Substitutions in a minibinder against a cyanobacterial HIT domain-containing protein

Target sequence: MAFIGGNESVLVSGCLACNVLAGKVKAPGGTIYEDDYWIVEHSLVPVLLSGYLIIKLKRHCENLADLTPQEAIALGPIIRKTCLALSRVMKPAKIHVCSWGEQVQHIHFHVIPRAWDMPVGNLQLLIYLRFKKLANQLSFGKWISAEAAAAVAAKVRHEIEHL

Starting binder sequence: MSKKEEIVIKMKKAFNKLKGEFPDPELLKELILFMAKYLQKLNDGNEEAKKILQDLADEIESGDYSREELEEKFDELMRKYLESEDQ

Every structure and binding outcome described here is computed, and none has been measured.

Q: What happens when the starting binder, the first incumbent, takes L18N and L31Q?

A: The modelled interface deteriorates sharply, and the mutant cannot be placed reliably on the target. In the incumbent, L18 on helix 1 rests against target R130, F131 and L134, while L31 on helix 2 grazes target I127. Polar amides probably suit this greasy surface poorly, though the two effects cannot be separated.

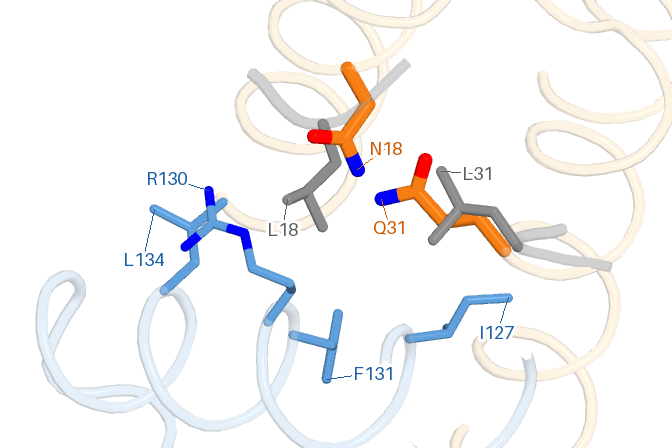
L18N and L31Q laid onto the earlier pose near target I127, R130, F131 and L134, with old side chains gray, new ones orange and target residues blue. Here and below, any dashes link polar atoms that lie close in one sampled model; only those that persist from model to model count as bonds in the text.

Q: How does the binder fare with A14K?

A: There is a large deterioration in the modelled interface, with no dependable binding position. A14, on helix 1, nestles against target F131 and L134. A long, charged lysine is probably hard to accommodate between these hydrophobic side chains.

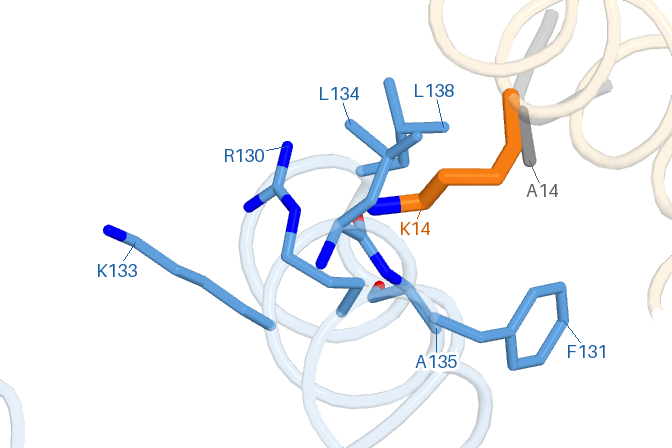
A14K laid onto the earlier pose near target F131, L134 and L138.

Q: What do K10L and L31W do together?

A: The modelled interface deteriorates, and the mutant's placement is uncertain. K10, on helix 1, lies along target F140, and L31 only brushes target I127. Tryptophan may be too bulky, or leucine may lack the reach of lysine, but neither is tested alone.

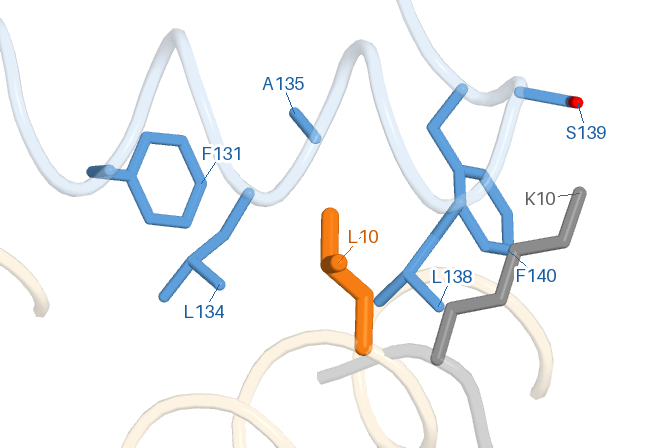
K10L near target L138, S139 and F140.

Q: What follows from A14V with D64N?

A: The modelled interface improves, making this mutant the incumbent. V14 meets the same target residues as alanine, F131 and L134, and its extra methyl groups may fill the space more snugly. Loop position 64 has no lasting target contact before or after. Valine is the likelier cause, but is not isolated.

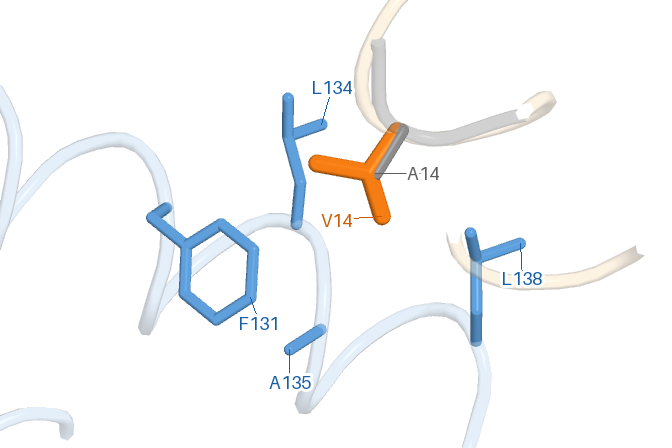
A14V beside target F131 and L134.

Q: What is the effect of K13I and E21K, both on helix 1?

A: They make the modelled interface deteriorate greatly. E21 forms a salt bridge with target R130, whereas K21 puts a positive charge beside that arginine, a plausible source of repulsion. Binder E30 also loses target L123 and Q124. I13 sits more firmly against target L138 than lysine does, and binder K10 gains a hydrogen bond to that residue's backbone, but these gains do not compensate.

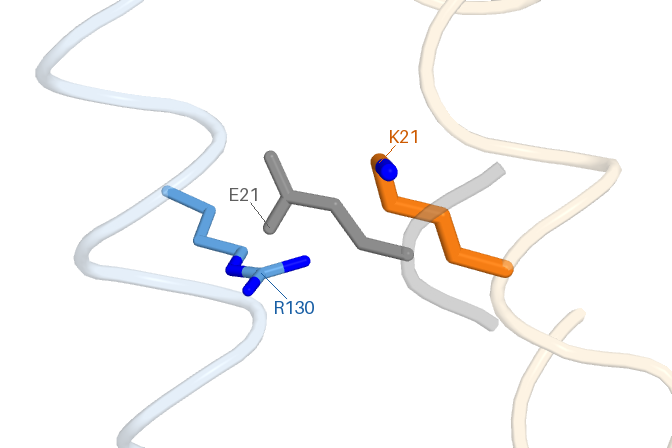
E21K beside target R130.

Q: What comes of combining M11V, L27G and Y38P?

A: The modelled interface deteriorates severely. On helix 1, the shorter V11 no longer reaches target F140. On helix 2, G27 keeps only a faint touch on target L123 and I127, and P38 gives up the tyrosine's contacts with target F131 and F140. Binder L42 loses F140 too, although V14 gains it. Proline may also distort the helix, but the blame cannot be apportioned.

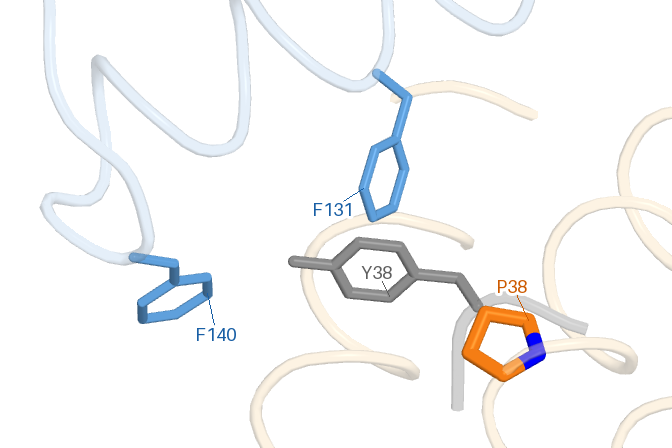
Y38P near target F131 and F140.

Q: What does E21V do on its own?

A: The deterioration in the modelled interface is large, and no trustworthy complex emerges. Valine cannot form the salt bridge that E21 makes with target R130. Since no repelling charge is introduced, losing that pairing seems costly in itself.

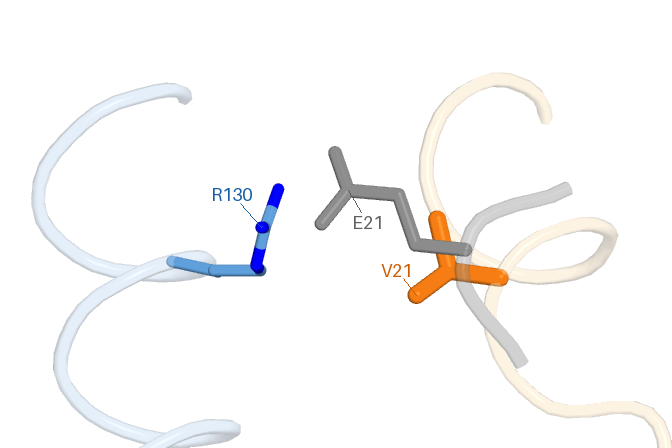
E21V near target R130.

Q: How do E30Q, Y38F and K50Q work out?

A: The modelled interface deteriorates a great deal. On helix 2, E30 touches target L123 and hydrogen-bonds to target Q124, while Q30 merely skims Q124 and I127. F38 keeps target F131 and F140 but lacks the tyrosine hydroxyl. Position 50, on helix 3, stays clear of the target. Binder F34 trades target F131 for P119, suggesting a shifted fit that cannot be traced to one substitution.

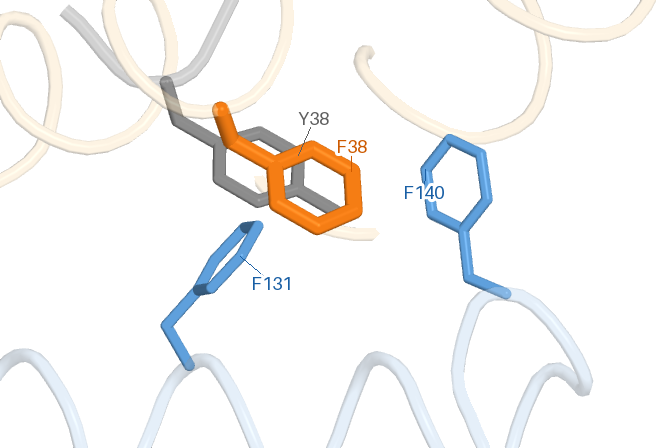
Y38F beside target F131 and F140.

Q: What happens with F22L and F34Y?

A: Together they cause the modelled interface to deteriorate. L22, in a loop, keeps the phenylalanine's contact with target I127. On helix 2, Y34 retains target Y128 and F131 but loses I127, which binder L31 picks up. Binder E30 parts from target L123 and Q124. The added hydroxyl may fit poorly, or the smaller L22 may cover less surface.

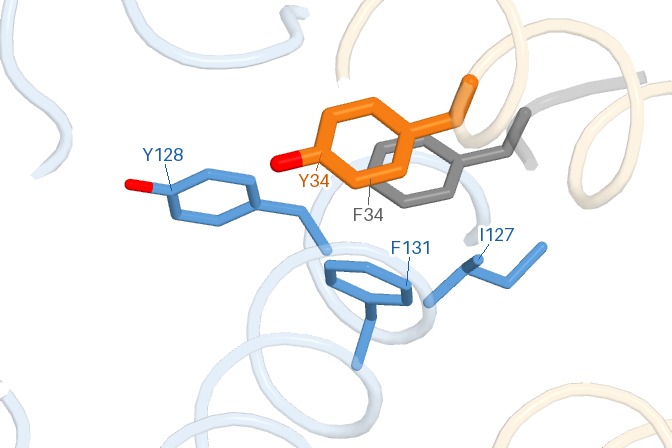
F34Y near target I127, Y128 and F131.

Q: What is the result of L18A?

A: The modelled interface deteriorates steeply. Where leucine spans target R130, F131 and L134, alanine only just reaches L134. On helix 2, E30 loses target L123 and F34 loses target I127. Leucine's bulk therefore appears to help seat both helices.

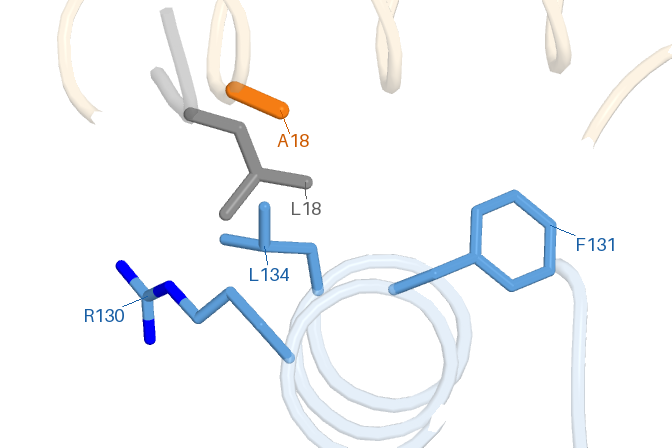
L18A near target R130, F131 and L134.

Q: How does the pair M11F and E21D fare?

A: The modelled interface deteriorates. F11 adds target F131 to its contact with F140, and D21 keeps the salt bridge to target R130. However, binder L18 loses F131 and binder L42 loses F140. The rigid ring may crowd its neighbours, or the shorter acid may pull the helix out of position.

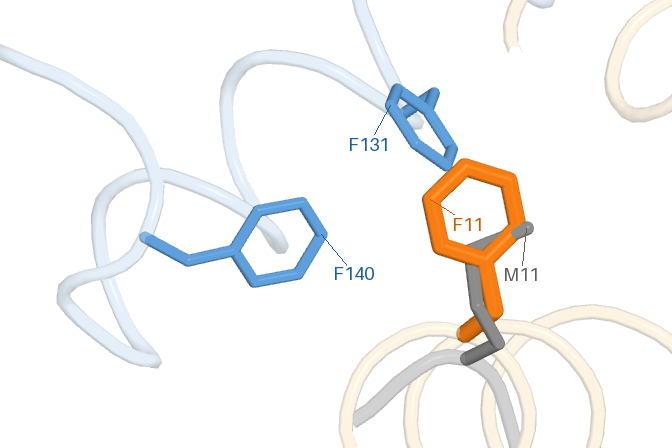
M11F beside target F131 and F140.

Q: What does E30L do?

A: It brings a major deterioration in the modelled interface and leaves the binding position unresolved. Leucine could in principle lie against target L123, but it cannot hydrogen-bond to target Q124 as glutamate does. This spot seems to prefer a polar side chain.

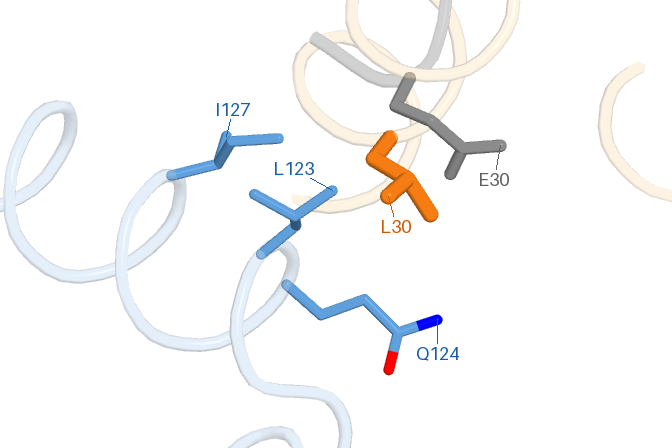
E30L near target L123, Q124 and I127.

Q: What about E21V, E30K and M35K together?

A: The modelled interface deteriorates drastically, with no reliable docking. The mutant removes the acid that pairs with target R130, reverses the charge beside target Q124, and puts a charge where M35, on helix 2, meets target F131. E21V is very damaging alone, so little can be concluded about the lysines.

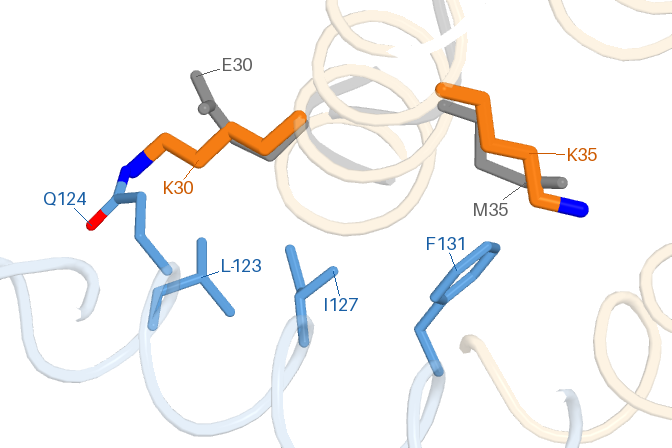
E30K and M35K laid onto the earlier pose near target L123, Q124, I127 and F131.

Q: What is the effect of I7M?

A: The modelled interface improves, and M7 joins V14 and N64 in the new incumbent. In the previous incumbent, I7 on helix 1 hardly reaches target F140, but the longer, flexible methionine settles against the ring, which probably explains the gain. Binder V14 also gains F140, while M11 and L42 lose it and L18 loses target F131.

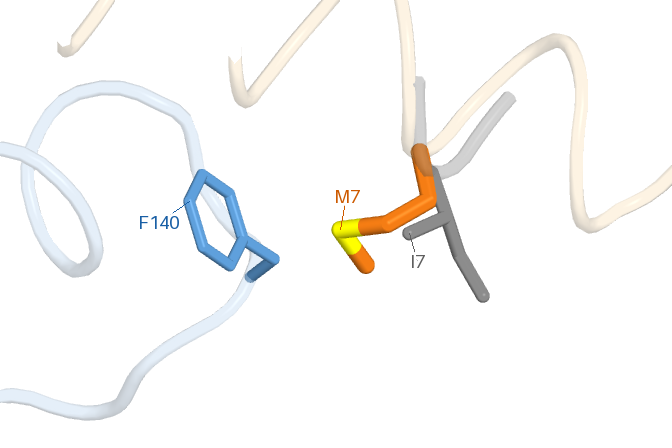
I7M beside target F140.

Q: What follows from V14A, E30Q and F34I?

A: The modelled interface is essentially unchanged, so the incumbent stays. A14 loses target F131 but keeps L134 and F140. Q30 touches target Q124 without the hydrogen bond and leaves L123. I34 meets target I127, Y128 and F131, just as phenylalanine does. Binder M11, L18 and L31 gain target F140, F131 and I127 respectively, so gains and losses may cancel. Glutamine at position 30 is tolerable in this company.

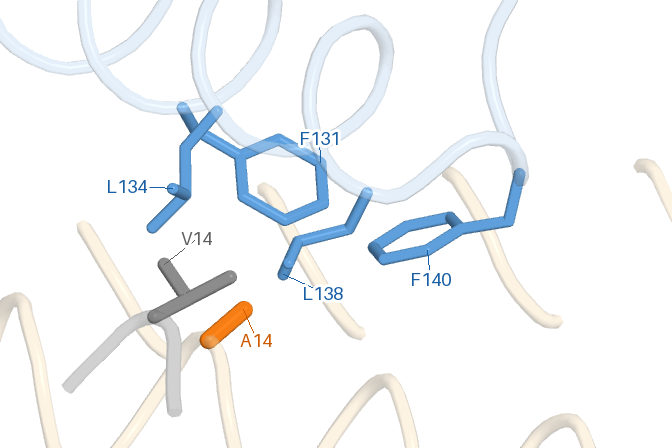
V14A near target F131, L134 and F140.

Q: How does helix 2 respond to L27G, L28Q and F34I?

A: The modelled interface improves, and all three substitutions enter the incumbent. G27 trades leucine's contact with target L123 for a light touch on L123 and I127. Position 28 stays off the target, and I34 keeps target I127, Y128 and F131.

Elsewhere, binder K10 gains a hydrogen bond to the backbone of target L138, and M11 regains target F140. Yet binder K13 loses L138, K17 nears the like charge of target R130, and E30 loses both L123 and its hydrogen bond to Q124. Smaller side chains may let the binder reseat, but the contacts do not clearly explain the gain.

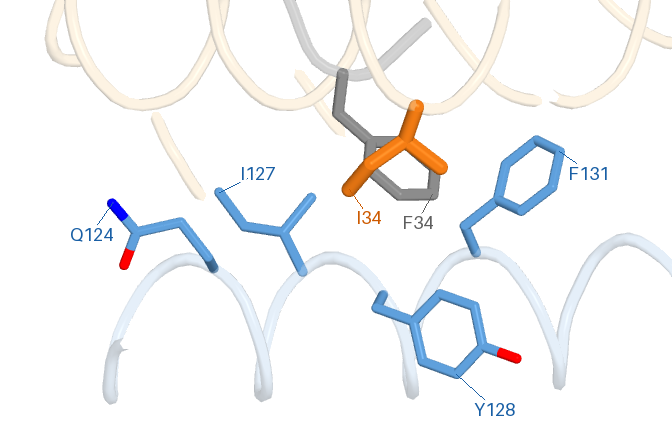
F34I beside target I127, Y128 and F131.

Q: What does D24T do?

A: The modelled interface holds about level, and the incumbent is kept. Neither aspartate nor threonine at this loop position makes a persistent target contact, which probably explains the indifference.

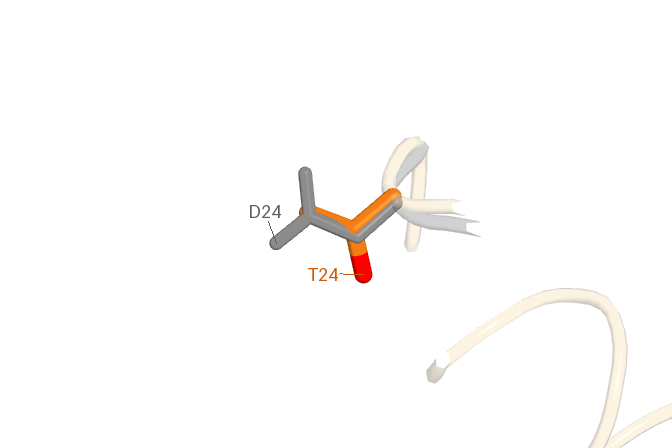
D24T, with no target residue close enough to be drawn.

Q: What comes of E6I and E26Y?

A: Little changes in the modelled interface, and the incumbent remains. Position 6, on helix 1, is out of contact either way. Y26, on helix 2, reaches target L123 where glutamate does not, but an added contact need not bring a predicted gain.

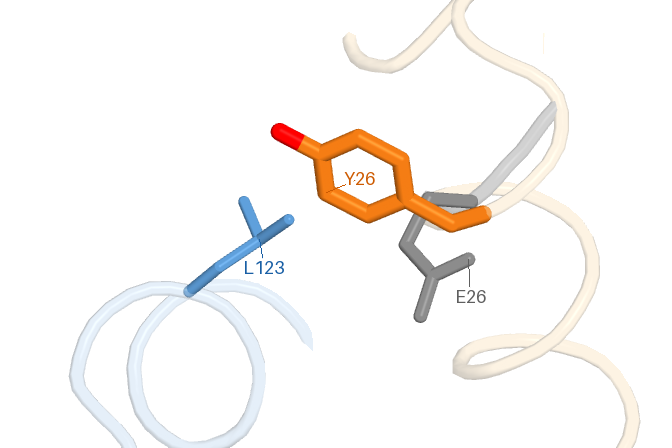
E26Y beside target L123.

The best design carries I7M, A14V, L27G, L28Q, F34I and D64N. Its modelled interface is greatly improved over the start and is predicted with confidence.

Final binder sequence: MSKKEEMVIKMKKVFNKLKGEFPDPEGQKELILIMAKYLQKLNDGNEEAKKILQDLADEIESGNYSREELEEKFDELMRKYLESEDQ

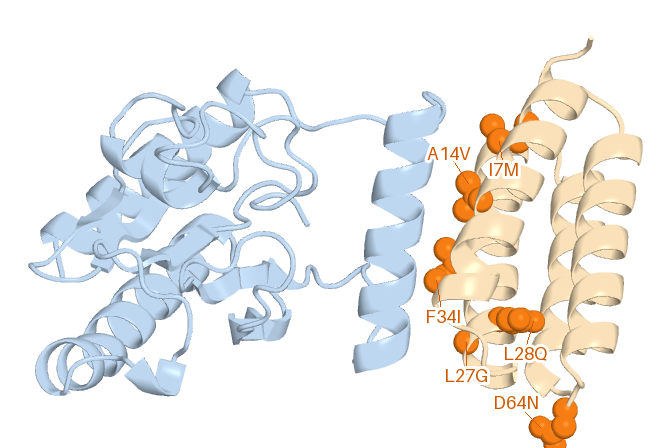
The whole final complex, with the target pale blue, the binder pale orange and side chains that differ from the start as orange spheres.

The predictions favor a binder that covers the target's hydrophobic helical face, from L123 to L134, and the loop residue F140. Around F140 they favor methionine at binder position 7, alongside K10, M11 and Y38. In the final model, K10 and Y38 also hydrogen-bond to the target backbone at L138 and F140 respectively. Against target F131 and L134, binder position 14 suits a small hydrophobic residue such as valine, and position 18 needs the bulk of leucine. Binder F22, L31, I34 and M35 complete the nonpolar cover over target I127, Y128 and F131.

The predictions also favor glutamate at binder position 21, paired with target R130, and a polar residue such as glutamate at position 30, although its hydrogen bond to target Q124 is dispensable. The clearest things to avoid are lysine at 14, alanine at 18, loss of the acid at 21 and leucine at 30. Proline at 38 and tyrosine at 34 are suspect too, though each is tested only alongside other substitutions.